Engineer: The target is profilin from Erysiphe, with this sequence: MSWQRALLGSGHVDLATIVGFEDQAIWASSKGFVPSADEIKEIISGLKQTNLDKLRVDGLYIAGERYVLTKSEDRTLIVRKGKEGVVIVKSKKAILIAHYNESMLATNCSFIVEGLADYLEKQGY

The starting binder is a nanobody: QVQLVESGGGLVQVGGSLRLSCVVSGSIFSLYIVGWYRQAPGKRREMVADIFNAEAINYAGSVKGRFTISRDNAKKTSYLQMNNVKPEDTGVYYCRLGGRGDYWGQGTQVTVSS

This is the structural model for those sequences.
Amino acid sequence: MSWQRALLGSGHVDLATIVGFEDQAIWASSKGFVPSADEIKEIISGLKQTNLDKLRVDGLYIAGERYVLTKSEDRTLIVRKGKEGVVIVKSKKAILIAHYNESMLATNCSFIVEGLADYLEKQGY
Amino acid sequence: QVQLVESGGGLVQVGGSLRLSCVVSGSIFSLYIVGWYRQAPGKRREMVADIFNAEAINYAGSVKGRFTISRDNAKKTSYLQMNNVKPEDTGVYYCRLGGRGDYWGQGTQVTVSS
Repeated sequence: MSWQRALLGSGHVDLATIVGFEDQAIWASSKGFVPSADEIKEIISGLKQTNLDKLRVDGLYIAGERYVLTKSEDRTLIVRKGKEGVVIVKSKKAILIAHYNESMLATNCSFIVEGLADYLEKQGY
Repeated sequence: QVQLVESGGGLVQVGGSLRLSCVVSGSIFSLYIVGWYRQAPGKRREMVADIFNAEAINYAGSVKGRFTISRDNAKKTSYLQMNNVKPEDTGVYYCRLGGRGDYWGQGTQVTVSS
């Protein structure tokens, strides 16, 4: 799937996973960055804003690693673990899950992921 | 302040070639989707091509196979290579930075003569 490679090629994302929103299937993923089925359900609940209190207490697990919720707004979740984190954005049909490392900025990562989500929605995704 | 400056427009004969350039200042260019749009007289503005990076490029059906969009992030520049031009390609061509922004250039005229 070219969208996962587009995120990685930006220079602001080091690991990425694309999930289909309706089927909750993994369309593409980086090695070692594959959310479990239960983790995907928690991500979707967070995007729908139906479990935010739970997420703030328990954290959000992605590929087995615990992250702390720092932002939830509209179609976007931002979670952190120290100086790295994950930006999660839903388009019409996809969930973009992008990790940034310590050498990257959350704001640049978010800008890239939000931009790709807009691009996908323009194409019907 | 973000500024986009298109260049390379002009008169070109049917079947000919032309390369448009868009130089961007005042932004982190690599963060934006670059698009080329065109507007013929009496028509609404339409998408011609856009590029996120080499892995994510789209073309309007009417130009696919004839036009090539590219970008050089180091030069903060996008190019639209127009080959085998047709009369319907006549119009003002606009460069756009999209995604998490919406910035437009002033446009450059392309006129295809028979």

Where do they meet?

Analyst: On a mostly helical surface of profilin, combining Arg5 to His12 with the stretch from Asn108 onward. The binder's CDR1 covers target Phe111 and Ile112, CDR2 lies against target Ala6 and Tyr119, and CDR3 reaches target Glu114 and Gly115. Numbering runs sequentially along each chain, without an antibody scheme. All structures and shifts in binding here are computed, and none is confirmed by measurement.

Engineer: Is binding impaired by N53Q in the binder's CDR2?

Analyst: Not at all; it's predicted to be enhanced. Asn53 touches target Ala6 and hydrogen-bonds to its backbone. The longer Gln53 gives up that bond but rests on target Ala6 and Ser10, while binder Ser30 gains a hydrogen bond to target His12. Those additions may outweigh the loss. This variant becomes the running best.

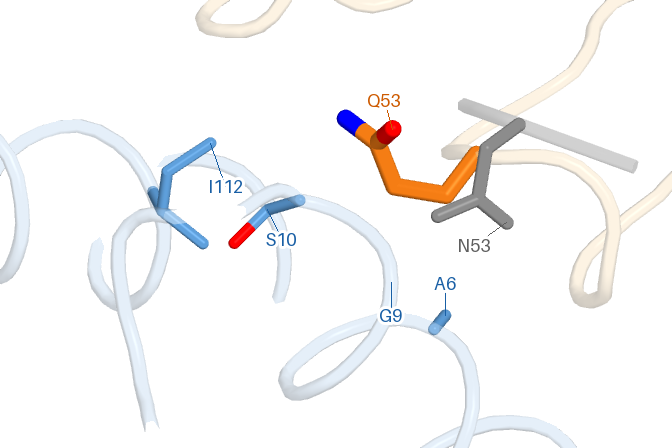
N53Q beside target Ala6, Gly9, Ser10 and Ile112, with the old side chain gray, the new one orange and target residues blue. In every panel, a dashed line is a polar contact in that particular model; the description keeps to bonds found in a majority of the models.

Engineer: Does binding survive I57L with G101L intact?

Analyst: No, it's predicted to weaken sharply. Binder Ile57 only grazes target Tyr119, as binder Gly101 does target Phe111. With both leucines, the binder cannot be placed reliably. Replacing a glycine could strain CDR3, but neither change is isolated, and both are dropped.

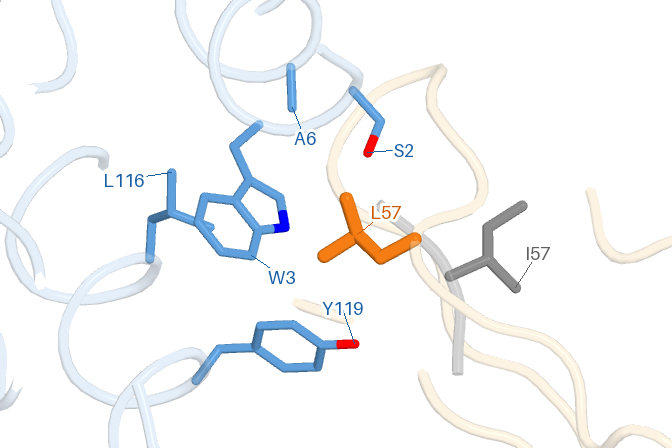
I57L with target Trp3, Ala6, Leu116 and Tyr119.

Engineer: What do L31R and R100Y together do to binding?

Analyst: They greatly weaken predicted binding. Binder Leu31 nestles among target His12, Asn108, Phe111 and Ile112. Binder Arg100 lies along target Phe111, Glu114 and Gly115 and forms a salt bridge with target Asp118. The variant has no dependable placement. A charge in leucine's largely nonpolar niche is a plausible cause, though the tyrosine may contribute.

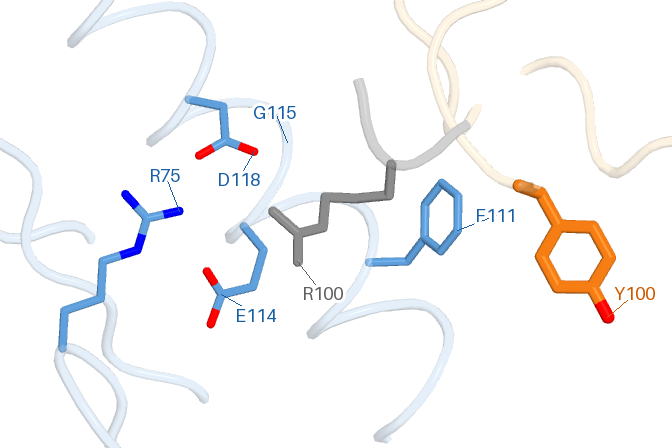
R100Y laid onto the earlier design's pose, near target Arg75, Phe111, Glu114 and Asp118.

Engineer: Is the G98Q variant a gain or a loss for binding?

Analyst: A loss, by the prediction. Gly98, in the binder's CDR3, has no lasting contact with profilin, and the variant's position is uncertain, so contacts don't explain this result. The running best still carries only N53Q.

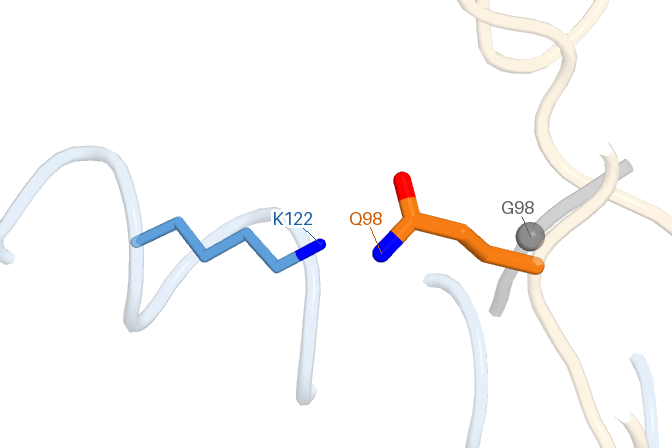
G98Q with target Lys122.

Engineer: Is binding impaired by N58I combined with G98Q?

Analyst: No, it's predicted to be greatly enhanced. Binder Asn58 only skims target Tyr119 and Gln123, whereas Ile58 sits against target Met1, Trp3 and Tyr119. Binder Gln98 also meets that tyrosine and hydrogen-bonds to target Lys122.

The binder shifts. Its Phe52 trades target Leu116 for Trp3, its Gln53 trades target Ala6 for Ile112, its Ala54 reaches target Gly9, and its Ser30 loses the bond to target His12. Since G98Q alone hurts, the nonpolar isoleucine probably supports a position in which glutamine becomes useful, though N58I is not seen alone. Both changes enter the running best.

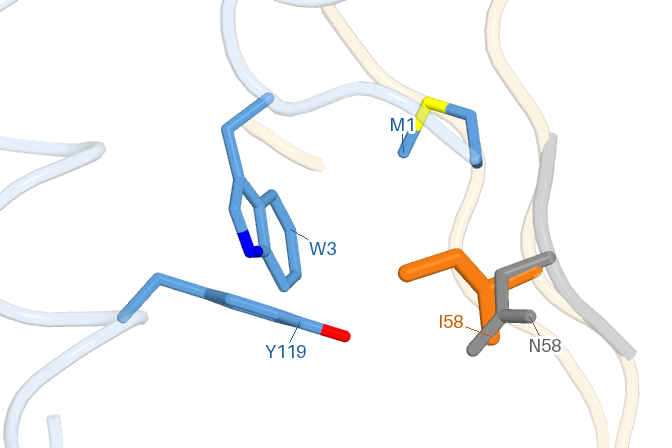
N58I with target Met1, Trp3 and Tyr119, the old binder laid onto the new pose.

Engineer: Does binding survive L31D intact?

Analyst: No, modelled binding falls steeply. Binder Leu31 still fits against target His12, Asn108, Phe111 and Ile112, and with aspartate no convincing arrangement emerges. Shielding a carboxylate from water is costly, which suggests this patch needs a hydrophobic partner.

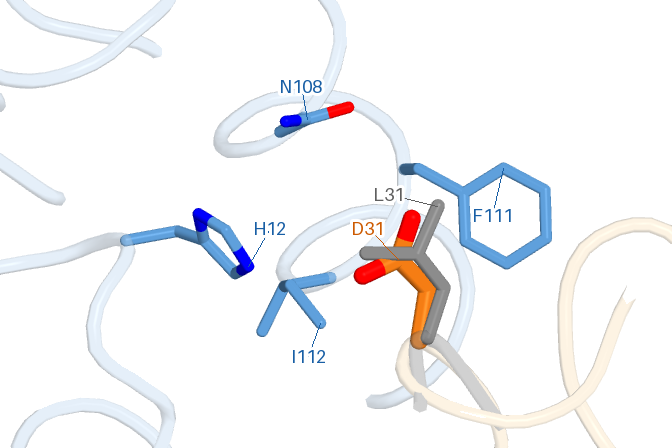
L31D laid onto the earlier design's pose, among target His12, Asn108, Phe111 and Ile112.

Engineer: What does Q98S with R100T do to binding?

Analyst: It weakens computed binding severely. Binder Ser98 loses glutamine's contact with target Tyr119 and its hydrogen bond to target Lys122. Binder Thr100 keeps target Phe111 but loses Glu114. Although binder Phe52 regains target Leu116, the shorter side chains apparently give up too much. This pair cannot show which change matters more.

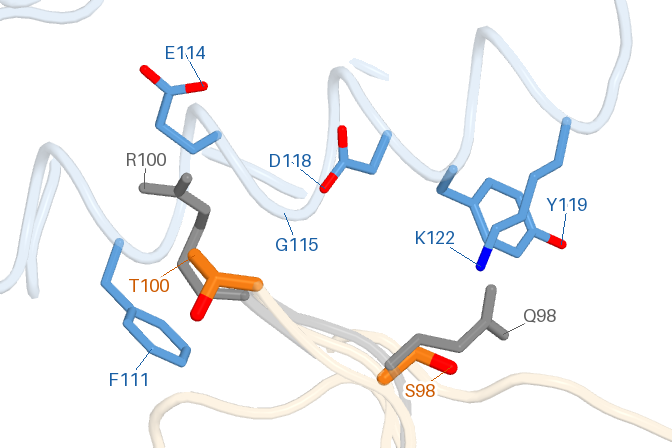
Q98S and R100T with target Phe111, Glu114, Tyr119 and Lys122.

Engineer: In your view, is F52Y a gain or a loss?

Analyst: A large predicted loss. Binder Phe52 touches target Met1, Trp3, Ala6 and Tyr119. Tyr52 keeps only the last and hydrogen-bonds to target Lys122. The binder moves, taking its Ile33 and Asp50 off target Tyr119 and breaking the aspartate's hydrogen bond. The added hydroxyl seems ill suited to the ring's nonpolar seat.

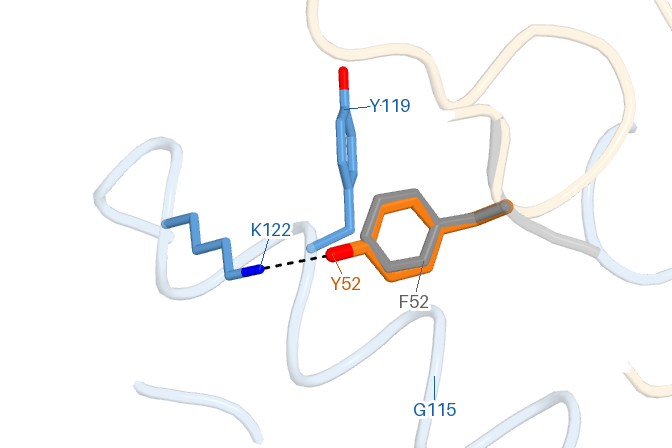
F52Y with target Gly115, Tyr119 and Lys122, the old binder laid onto the new pose.

Engineer: Is binding impaired by Q53N, which restores the starting residue?

Analyst: No, it's expected to improve. Binder Gln53 rests on target Ser10 and Ile112, while Asn53 hydrogen-bonds to the backbone of target Arg5 and Ala6 and touches target Gly9. Binder Ala54 leaves that glycine, and binder Phe52 recovers target Leu116. The shorter amide apparently fits better once the binder has Ile58 and Gln98, so a position's preference can reverse as its surroundings change. Q53N joins the running best.

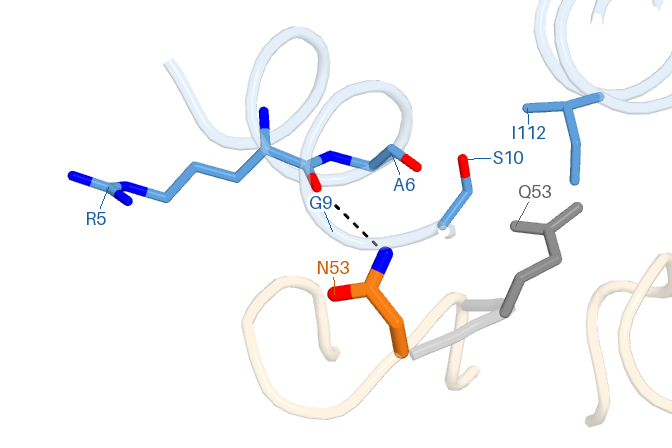
Q53N beside target Arg5, Ala6, Gly9, Ser10 and Ile112.

Engineer: Does binding survive I33V intact?

Analyst: No, it weakens in the prediction. Ile33, in the binder's CDR1, presses on target Tyr119, which Val33 hardly reaches. Isoleucine's extra carbon probably closes that gap.

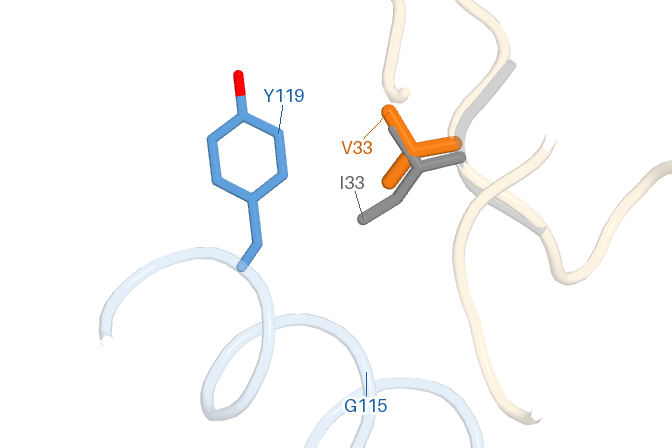
I33V with target Gly115 and Tyr119.

Engineer: What does R100K do to binding?

Analyst: Nothing notable; predicted binding holds steady. Binder Arg100 now simply leans on target Phe111, and lysine does likewise, so arginine's particular head group looks dispensable. The running best keeps Arg100.

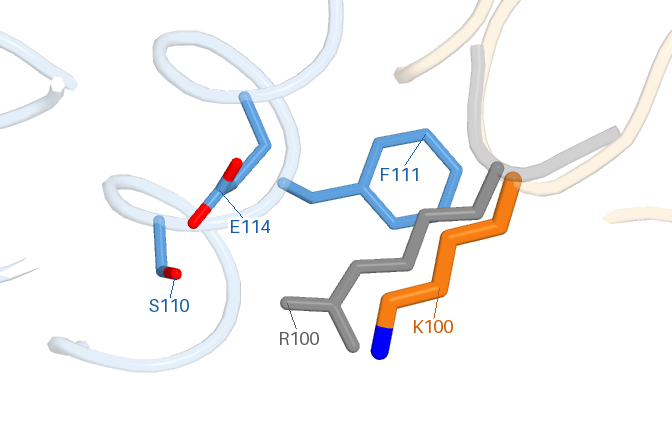
R100K with target Ser110, Phe111 and Glu114.

Engineer: Would you call F52L a gain or a loss?

Analyst: A heavy loss, as modelled. Binder Phe52 spans target Ala6, Leu116 and Tyr119, but Leu52 reaches only the alanine. Binder Asn53 also loses its bond to the backbone of target Arg5. Being hydrophobic seems insufficient here, as the broad ring probably bridges both parts of the site.

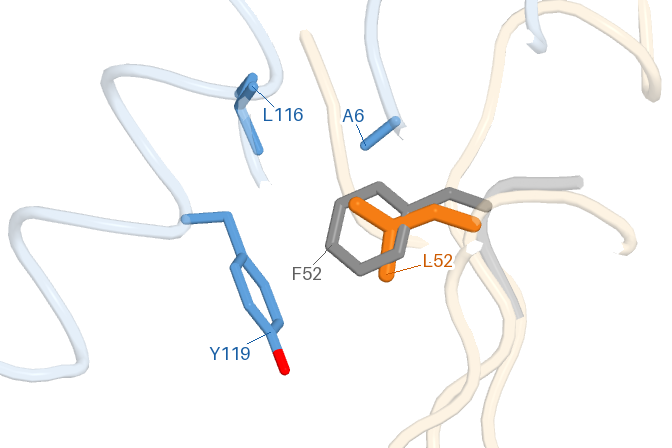
F52L with target Ala6, Leu116 and Tyr119.

Engineer: Is binding impaired by G99R with R100Y?

Analyst: Yes, it's predicted to be badly impaired. Binder Gly99 brushes target Phe111, Gly115 and Asp118, and binder Arg100 rests on that phenylalanine. The variant finds no trustworthy position. There may be too little room for arginine so near the helix, but its effect cannot be separated from tyrosine's.

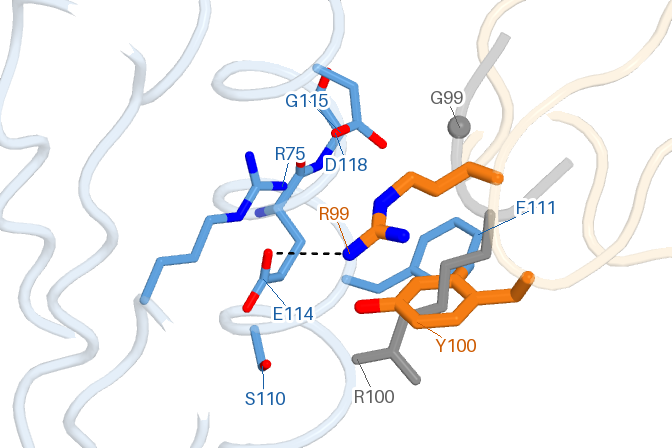
G99R and R100Y near target Phe111, Glu114, Gly115 and Asp118.

Engineer: Does binding survive N53D intact?

Analyst: No, it's computed to weaken greatly. Binder Asp53 still touches target Gly9 but loses asparagine's hydrogen bonds to the backbone of target Arg5 and Ala6. The shapes are similar, so the likely cause is chemical: asparagine can donate hydrogen bonds to backbone carbonyls, and charged aspartate cannot.

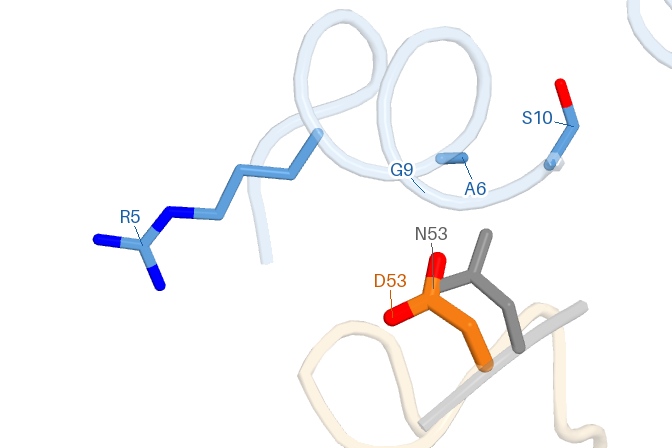
N53D beside target Arg5, Ala6, Gly9 and Ser10.

Engineer: What does R96D do to binding?

Analyst: It weakens predicted binding. Binder Arg96 sits near target Lys122, both positive, yet Asp96 finds no stable partner on profilin. Binder Gln98 loses its bond to that lysine. Binder Arg100 gains target Gly115 and a salt bridge with target Asp118, but also nears the positive target Arg75. The rearranged CDR3 contacts may cost more than removing the repulsion saves.

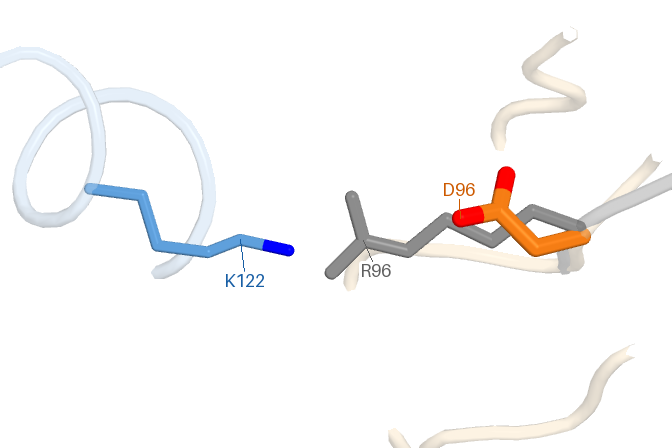
R96D with target Lys122.

Engineer: Does Q98K come out as a gain or a loss?

Analyst: A large loss in the prediction. Binder Gln98 lies against target Tyr119 and hydrogen-bonds to target Lys122, while the lysine variant cannot be positioned with confidence. Lysine cannot accept that bond and would bring like charges together, which plausibly explains the drop.

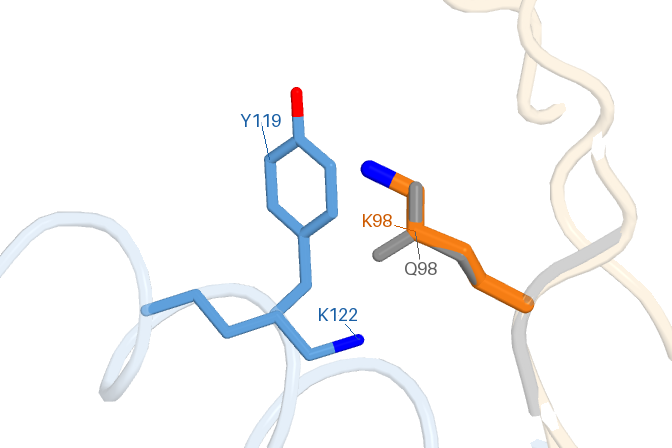
Q98K laid onto the earlier design's pose, with target Tyr119 and Lys122.

Engineer: Is binding impaired by D50A?

Analyst: Yes, severely, as computed. Binder Asp50 both touches and hydrogen-bonds to target Tyr119, and alanine keeps only the touch. The bonds from binder Asn53 to target Arg5 and from binder Gln98 to target Lys122 also disappear. The aspartate may therefore help align the wider interface.

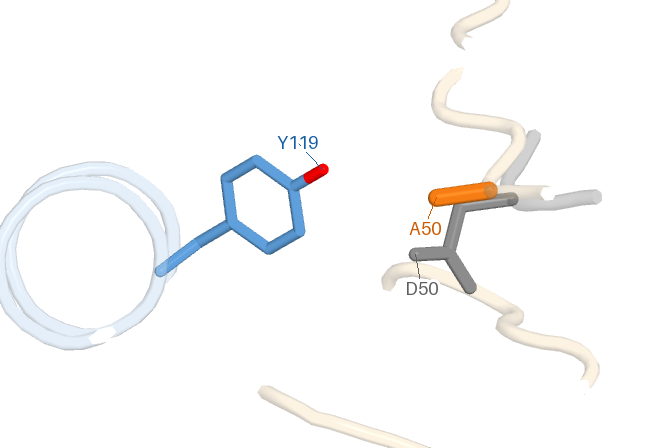
D50A with target Tyr119.

Engineer: Does binding survive R100T alone?

Analyst: Yes, it's predicted to stay essentially intact. Binder Thr100 meets target Phe111 just as arginine does, so the positive charge seems unnecessary. That points to Q98S as the damaging half of the earlier pair, although that variant also carries Gln53. The running best is unchanged.

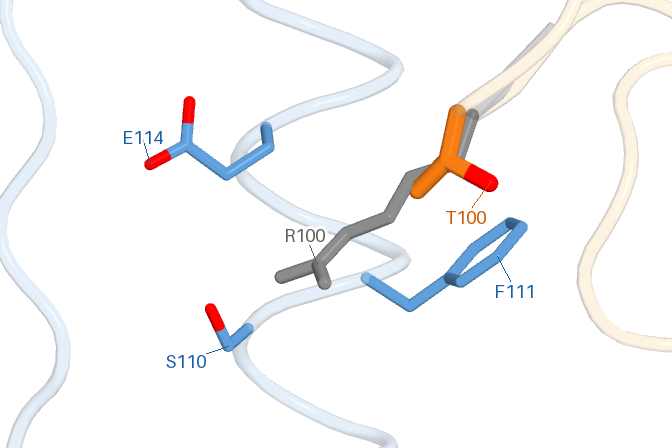
R100T with target Ser110, Phe111 and Glu114.

Engineer: What do L31V and G99M together do to binding?

Analyst: They weaken modelled binding sharply. Binder Val31 keeps target Phe111 but loses leucine's reach to target His12, Asn108 and Ile112. Binder Met99 presses on target Gly115, which glycine only brushes. Meanwhile binder Tyr32, Ile58 and Gln98 lose their links to target Phe111, Tyr119 and Lys122, respectively. Valine may underfill its niche while methionine props the surfaces apart, but neither effect is isolated.

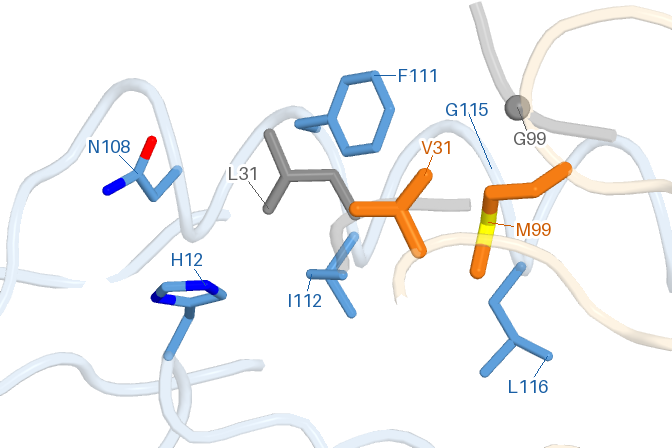
L31V and G99M with target His12, Asn108, Phe111, Ile112 and Gly115.

Engineer: Which design is best overall?

Analyst: The one carrying N58I and G98Q, with position 53 back at asparagine. It's predicted to bind far better than the start, and its modelled interface is confident. Its sequence is: QVQLVESGGGLVQVGGSLRLSCVVSGSIFSLYIVGWYRQAPGKRREMVADIFNAEAIIYAGSVKGRFTISRDNAKKTSYLQMNNVKPEDTGVYYCRLQGRGDYWGQGTQVTVSS

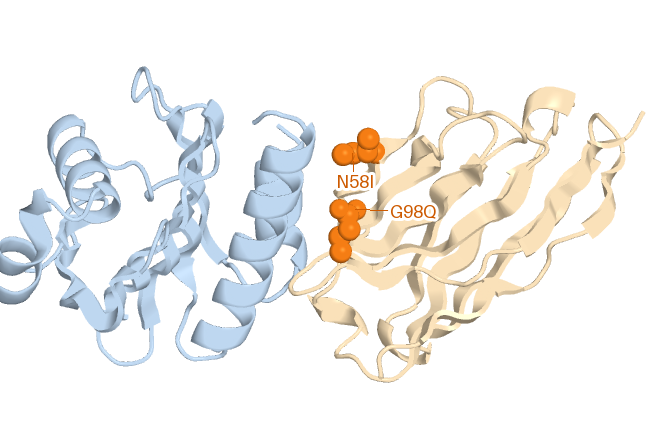
The whole final complex, with profilin pale blue, the binder pale orange and the side chains that differ from the start as orange spheres.

Engineer: What does this target want from a binder?

Analyst: The predictions favor surrounding target Tyr119 with nonpolar side chains, binder Ile33, Phe52 and Ile58, plus a hydrogen bond from binder Asp50. Phenylalanine at 52 also reaches target Ala6 and Leu116, and binder Leu31 fills the patch around target Phe111 and Ile112.

They also favor neutral amides at the polar contacts. Binder Gln98, in company with Ile58, bonds to target Lys122, which additionally forms a salt bridge with binder Asp102. In that setting, binder Asn53 suits the backbone of target Arg5 and Ala6. Binder position 100 is more tolerant, accepting arginine, lysine or threonine.

On the binder, the predictions argue against aspartate at 31, 53 or 96, lysine at 98, smaller residues at 33 or 50, and tyrosine or leucine at 52. Bulky replacements for Gly99 and Gly101 also look risky, though that evidence comes only from paired changes.